Side-chain changes in a minibinder against archaeal ribosomal protein S9

The target is the archaeal 30S ribosomal protein S9, with the sequence: MPAGRKLPLTVSASIKTSRANATFKPGKGTIRVNSFSLNAWGTELQRQLAIIPVKLLPDKFKDVDVEINVRGGGPISQARAVMVALARGISRWTRLSGVKKILESYEEHILSGDPRRTEPKKFGGPGPRRRFQKSYR

The starting minibinder has the sequence: HNEHLSEETRERIEELEEEARAIYRRMQRTRAKIKAVMIQLHEVMEAFEEEGESEELKERLQELTQKLVYLVKIFEALDNEDDEIQEIIDELEQ

Predicted starting complex, target first:
């Protein structure tokens, strides 16, 4: 699904001393990190970590191009920063409530490195609350 | 507003509302499983930083990622189904 005429979106993520800056714009699914295709960037492990948001939401990434610059820190921290920048950016880009809520509610433990301190997000109550949640956006 | 609805229509709405409640319960269980997988993913990332790479940790990462993809797809399907049910209820209540 094309996103239409959305303005570019920039997000950032920091893990330890690593910093990633991502720019989302309408496109055809191209993702680049430090001028390399994501599939060619870094080590295999770094790619496996960084690709997780794309694997979670492959159809949402089809209509965007993402340019990421990451620097600082070690290789795992950089991969985590890229992963979080992708997750944060696509969550803001798509605006779909269900999957967006999951990704946003657990974004903190990807970012902070301590998911045990993140309290679970709760859906609203049963029954009539469903309508409220649906219109929450 | 429901005063103009036939008994058949009211029974249909009640059935749809019960389906929506069942979907909500499944969504809550699925969300809990997603949280559990994310905690395990974090533990694997910490192990990579502390112990370095191993084939066991790489396989574990792949397993958890596949499980997460599966659970998120289930959650999205449930959310879409709930949206469809609400649209039908809204049409029936007009």
């Amino acid at each position: 699904m094309p996103a239409g005429r959305k303005l570019p979106l920039t997000v950032s993520a920091s893990i330890k001393t690593s910093r990633a800056n991502a720019t989302f714009k309408p496109g055809k699914g191209t993702i680049r990190v430090n001028s390399f295709s994501l599939n060619a960037w870094g080590t295999e492990l770094q790619r496996q970590l960084a690709i997780i948001p794309v694997k979670l939401l492959p159809d949402k990434f089809k209509d965007v191009d993402v340019e990421i610059n990451v620097r600082g820190g070690g290789p795992i921290s950089q991969a985590r920063a890229v992963m979080v920048a992708l997750a944060r950016g696509i969550s803001r880009w798509t605006r779909l409530s269900g999957v967006k809520k999951i990704l946003e509610s657990y974004e903190e433990h990807i970012l902070s490195g301590d998911p045990r301190r993140t309290e679970p997000k709760k859906f609203g109550g049963p029954g009539p609350r469903r309508r409220f949640q649906k219109s929450y956006r | 507003h429901n005063e103009h609805l036939s008994e058949e229509t009211r029974e249909r709405i009640e059935e749809l509302e019960e389906e929506a409640r069942a979907i909500y319960r499944r969504m809550q269980r699925t969300r809990a499983k997603i949280k559990a997988v994310m905690i395990q993913l974090h533990e694997v990332m910490e192990a990579f930083e502390e112990e370095g790479e191993s084939e066991e940790l790489k396989e574990r990462l792949q397993e958890l990622t596949q499980k997460l993809v599966y659970l998120v797809k289930i959650f999205e399907a449930l959310d879409n189904e709930d949206d469809e049910i609400q649209e039908i209820i809204d049409e029936l209540e007009q």

All structures and binding outcomes described here are computed predictions rather than measurements.

The first trial makes E46Y in the starting design, which serves as the initial reference. Owing to this mutation, the predicted complex weakens. Glu46, in the binder's first helix, only grazes the target's Arg80 and Gly113, and the tyrosine variant cannot be placed reliably. An acid may suit the vicinity of Arg80 better than a bulky ring does, and Glu46 stays.

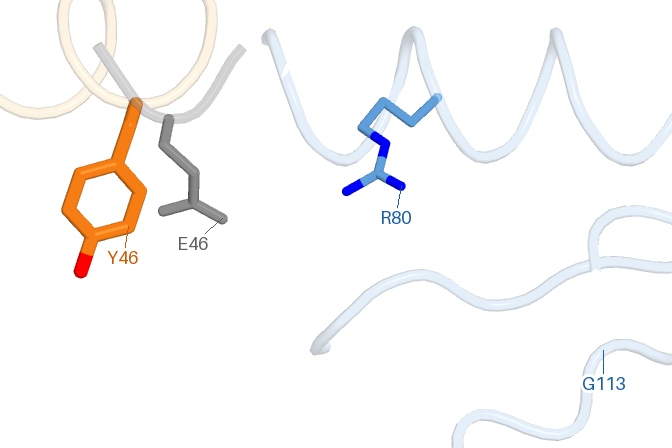
E46Y beside target Arg80 and Gly113, with the old side chain in gray, the new one in orange and target residues in blue. The close-ups each come from a single predicted structure, whose polar contacts are dashed; a bond that most other predictions lack is treated as absent in the text.

Introduced into the reference, T65V produces a predicted gain in binding. Thr65, in the binder's second helix, makes marginal contact with target Ile52 and Lys55, whereas valine packs against Ile52. Exchanging a hydroxyl for a methyl group plausibly suits this nonpolar neighbour without adding much bulk. Binder Glu46 also gains a salt bridge to target Lys16. The variant becomes the reference.

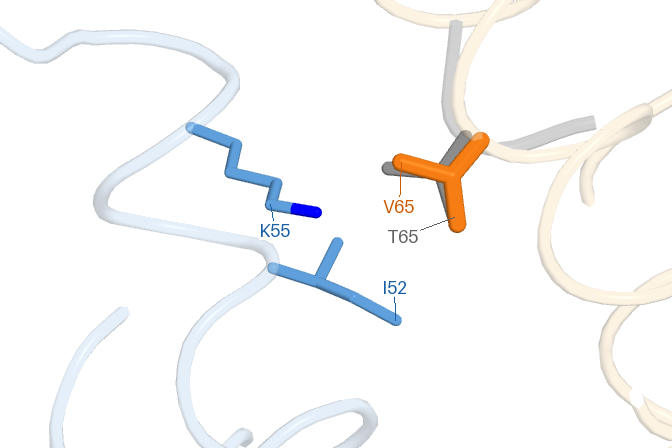
T65V with target Ile52 and Lys55.

With Y24W/V72L, the design is predicted to be a far poorer binder than the reference. In the first helix, binder Tyr24 rests on target Pro128, while Val72 in the second lightly touches target Leu56 and Ile102. Enlarging both leaves no dependable binding arrangement. Crowding is possible, but the two effects cannot be separated, and neither mutation is kept.

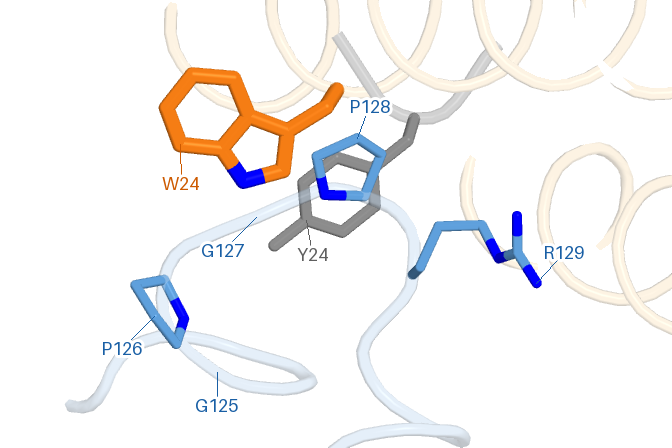
Y24W beside the target segment from Gly125 to Arg129.

For M38W, predicted affinity declines sharply from the reference. Met38, in the binder's first helix, lies against target Tyr106 and Ile110. Tryptophan instead meets target Met83, Tyr106 and Glu107, hydrogen bonding to the last. The binder shifts and finds other contacts, but its His42 loses a hydrogen bond to target Arg80, its Met45 leaves target Met83, and its Glu46 parts from target Lys16. These losses appear to outweigh the gains, and the reference stands.

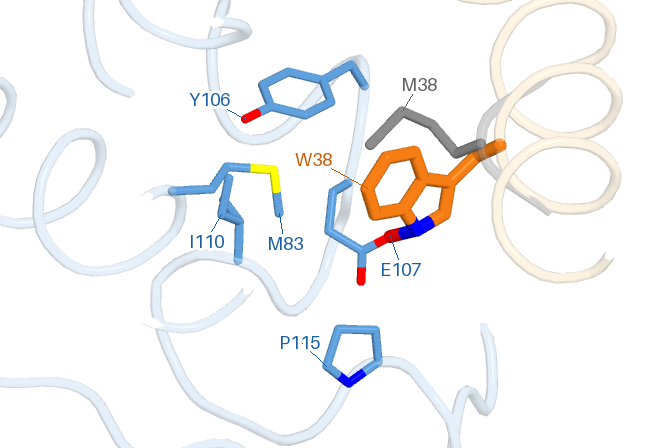
M38W among target Met83, Tyr106, Glu107 and Ile110.

After R21F, the modelled complex remains about as strong as before. Arg21, in the binder's first helix, has no persistent partner on the target. Phenylalanine settles against target Gly127 and Pro128 as the pose shifts. An added contact thus need not bring a net benefit, and the mutation is not adopted.

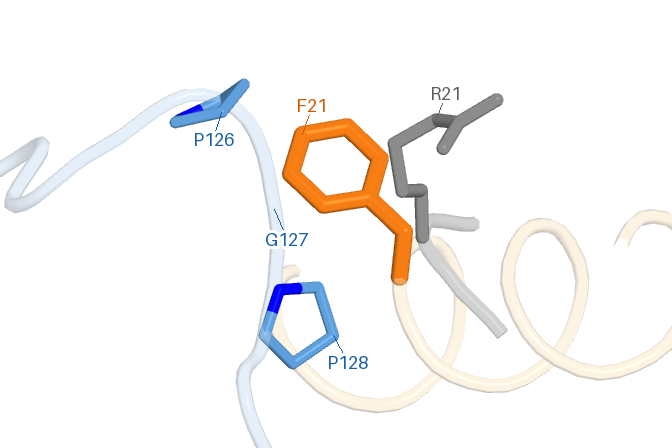
R21F with target Pro126, Gly127 and Pro128.

Introducing E49Y/E93W produces a large predicted loss in binding. Binder Glu49, in the first helix, forms salt bridges with target Lys16 and Arg80, hydrogen bonds to Ser77 and lies against Ile76. Binder Glu93, at the end of the second helix, pairs with target Arg131. The aromatic variant has no reliable pose. Loss of charge pairing is a likely cause, though neither site is tested alone here, and both glutamates stay.

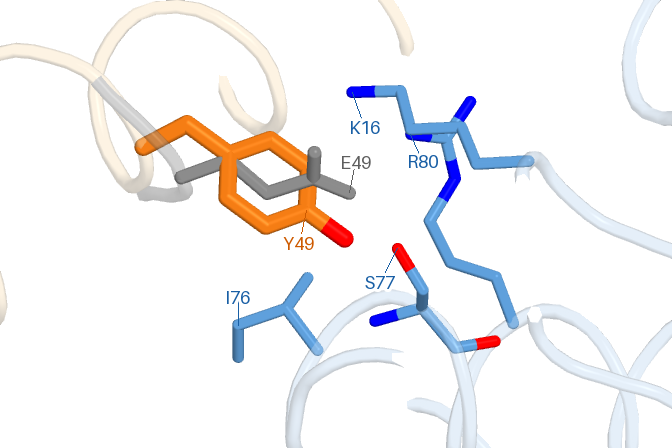
E49Y laid onto the earlier design's pose, with target Lys16, Ile76, Ser77 and Arg80.

R31L yields what is expected to be a much poorer binder. Arg31, in the binder's first helix, skims target Lys101, Ser105, Gly125 and Pro126. Leucine packs against target Phe123 instead, the pose changes, and binder Tyr24 loses its contact with target Pro128. The nonpolar side chain may favor a less suitable arrangement overall, and it is discarded.

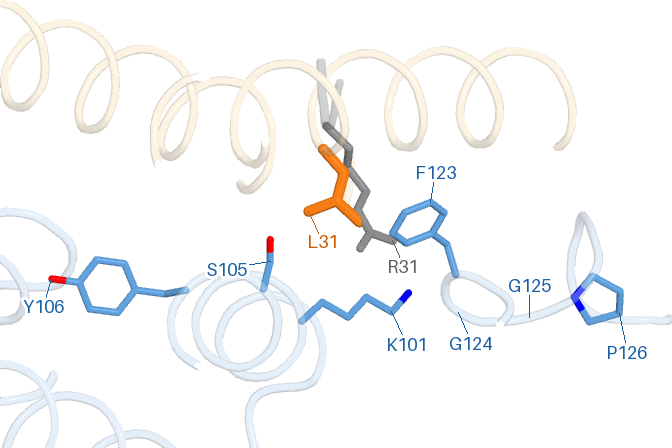
R31L with target Lys101, Ser105, Phe123 and Pro126.

For Q28K/D82E, computed affinity improves over the reference. Binder position 28, in the first helix, has no lasting target contact as either residue, and position 82, in the second, only brushes target Pro128 before and after. Binder Gln86 newly packs against target Arg130, but the contacts at the mutated sites do not explain the gain. Both mutations are carried forward.

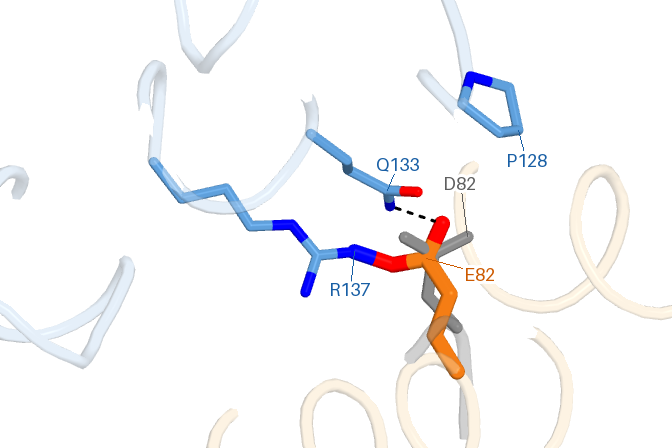
D82E with target Pro128, Gln133 and Arg137.

Owing to V65T/Q86N, the predicted complex weakens greatly. In the binder's second helix, threonine returns position 65 to marginal contact with target Ile52 and Lys55, while Asn86 keeps the packing on target Arg130. Binder Val72 gains contact with target Leu56, and binder His42 loses target Pro115. The result agrees with the earlier advantage of valine, although Q86N may share responsibility. The reference is unchanged.

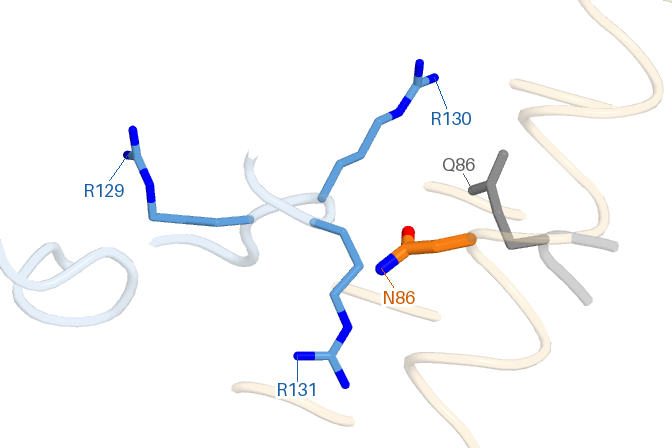
Q86N beside target Arg129, Arg130 and Arg131.

Placed in the reference, E49N produces a large loss in predicted binding. Binder Glu49 bridges to target Lys16 and Arg80, with a hydrogen bond to Ser77 and packing against Ile76. Asparagine remains polar but is shorter and neutral, and the variant finds no convincing placement. Polarity alone seems insufficient at this basic patch, so the glutamate is retained.

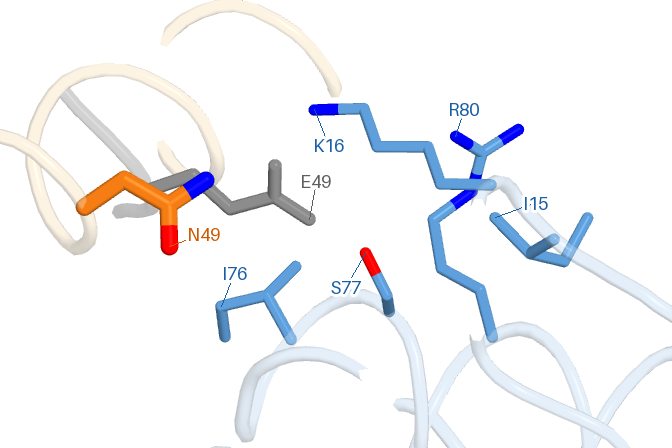
E49N with target Lys16, Ile76, Ser77 and Arg80.

A binder carrying I39Y/F48M, both in the first helix, is predicted to be on par with the reference. Binder Ile39 scarcely reaches target Ile110 and Pro115, and tyrosine merely grazes Ile110. Binder Phe48 covers target Leu45 and Ile76, whereas methionine keeps only Leu45. The pose shifts, and binder His42 leaves target Pro115. The pair appears tolerated but is not kept.

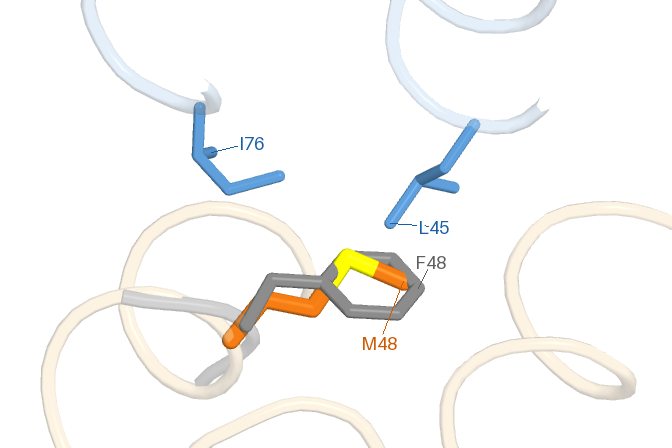
F48M with target Leu45 and Ile76.

For M38W/M45F, predicted affinity rises above the reference. Binder position 38 exchanges packing on target Tyr106 and Ile110 for Ile52, Leu56 and Tyr106, and the tryptophan hydrogen bonds to the backbone of target Ile102. Two turns along the same helix, Phe45 keeps the methionine's contacts with target Leu49, Arg80 and Met83 and adds Ile52. In the shifted pose, binder Arg31 meets target Lys101 and binder Val72 meets target Leu56, while binder His42 and Gln86 lose their packing.

Since M38W alone fares badly in an earlier reference, Phe45 may help seat the tryptophan on this hydrophobic surface. M45F is not tested alone, however, so the credit belongs to the pair, which enters the reference.

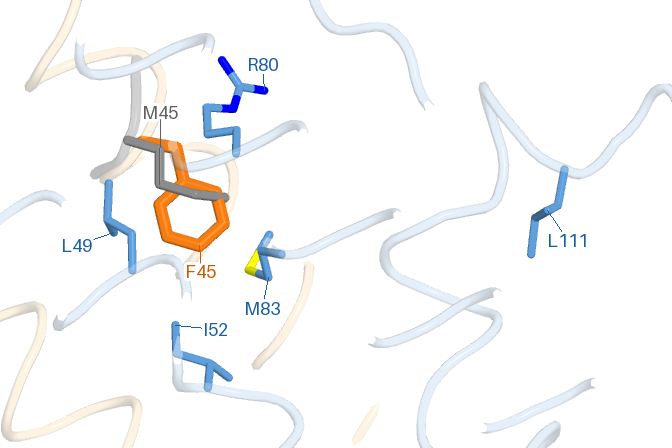
M45F among target Leu49, Ile52, Arg80 and Met83.

Owing to R31H, the modelled complex strengthens. In the current pose, binder Arg31 packs against target Lys101, bringing like charges together. Histidine preserves the packing and hydrogen bonds to that lysine's backbone, while binder Glu49 gains contact with target Ser77. Relief of repulsion probably helps, but leucine is also uncharged and does poorly in an earlier reference, so the hydrogen bond or the altered pose may matter too. His31 is carried forward.

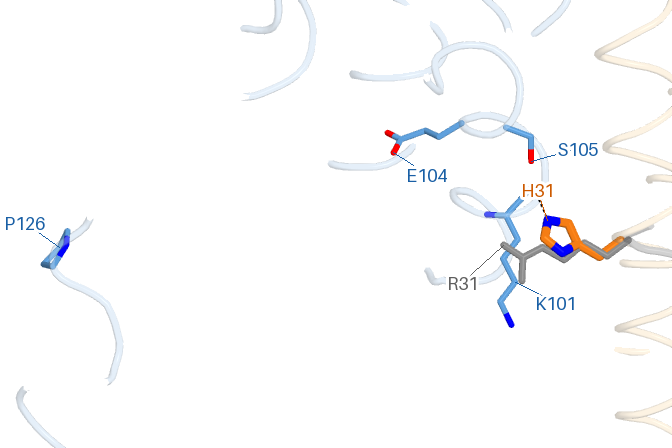
R31H with target Lys101, Glu104 and Ser105.

Introduced into this reference, H42D produces a predicted loss in binding. His42, in the binder's first helix, sits at the fringe of target Arg80, Tyr106 and Ile110. Aspartate forms a salt bridge with Arg80, but binder Glu49 loses its packing on target Ser77. Because the binder's Glu46 and Glu49 already engage that arginine, another acid may concentrate too much negative charge. His42 stays.

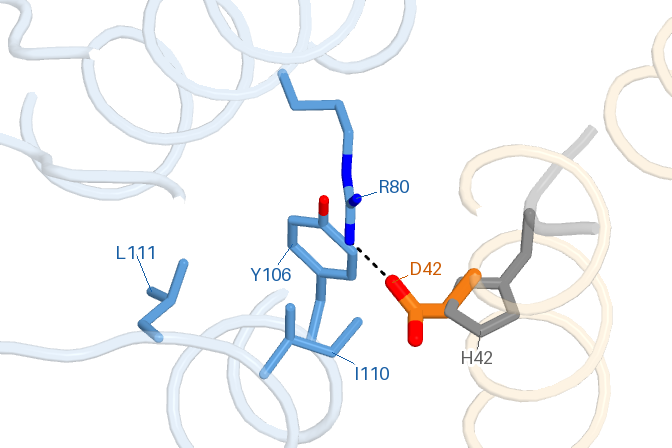
H42D with target Arg80, Tyr106 and Ile110.

With E49I, the design is expected to bind far more poorly than the reference. Binder Glu49 lies against target Lys16, Ile76 and Ser77 and pairs with Arg80, whereas the isoleucine variant has no trustworthy pose. A branched hydrocarbon might suit Ile76, but it apparently cannot replace the charge pairing. The mutation is rejected.

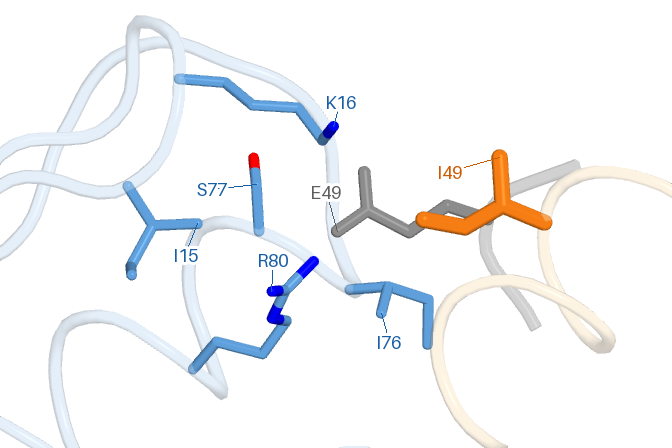
E49I laid onto the earlier design's pose, with target Lys16, Ile76, Ser77 and Arg80.

For L61Y, computed affinity falls steeply from the reference. Leu61, in the binder's second helix, packs against target Leu49. Tyrosine also reaches target Gln48 and Ile52 and hydrogen bonds to the Gln48 backbone. However, binder Glu49 loses packing on target Lys16 and Ser77, binder Val69 leaves target Leu56, and binder Glu76 approaches the like charge of target Asp59. The larger ring seems to gain local contacts at the expense of distant ones, and Leu61 is retained.

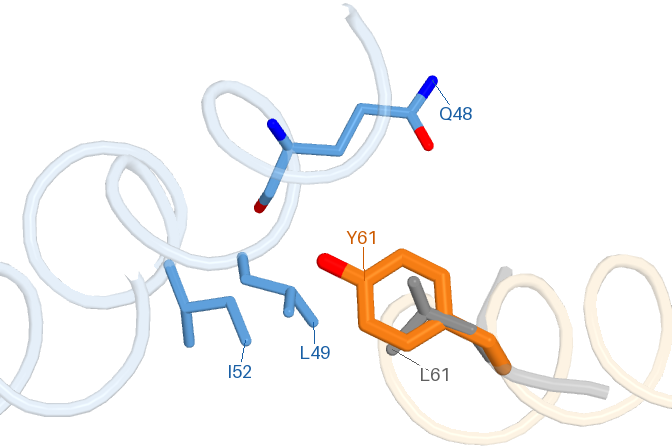
L61Y with target Gln48, Leu49 and Ile52, the old binder laid onto the new pose.

The best design overall carries Q28K/R31H/M38W/M45F/T65V/D82E. It has a confidently modelled interface and is predicted to bind far better than the starting design. Its sequence is: HNEHLSEETRERIEELEEEARAIYRRMKRTHAKIKAVWIQLHEVFEAFEEEGESEELKERLQELVQKLVYLVKIFEALDNEEDEIQEIIDELEQ

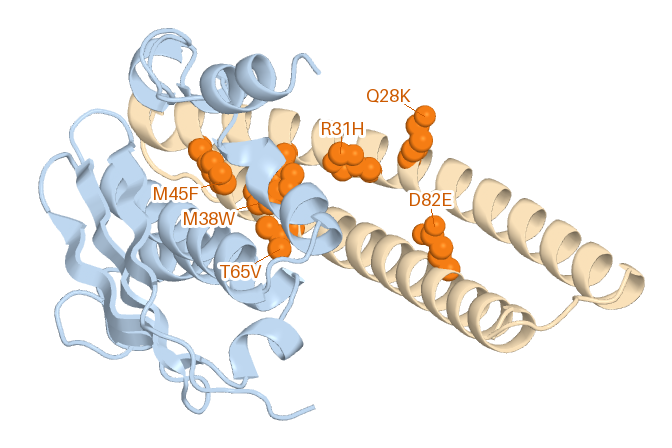
The whole final complex, with the target in pale blue, the binder in pale orange and side chains that differ from the start as orange spheres.

The predictions favor a binder that covers the target's hydrophobic helical surface, around Leu49, Ile52, Leu56, Met83, Ile102 and Tyr106, with well-fitted nonpolar side chains. The binder's first helix supplies the aromatic pair Trp38 and Phe45, and its second supplies Leu61, Val65, Leu68, Val69, Val72 and Phe75, with valine preferred to threonine at position 65. Opposite target Lys16 and Arg80, the predictions favor glutamate at binder position 46 and especially at 49. Beside target Lys101, they favor histidine at binder position 31, largely neutral and able to hydrogen bond to the backbone.

They disfavor removing either of those glutamates, adding another acid at binder position 42, placing leucine at 31 or tyrosine at 61, and introducing Trp38 without Phe45. A new contact appears worthwhile only when the rest of the interface can accommodate it.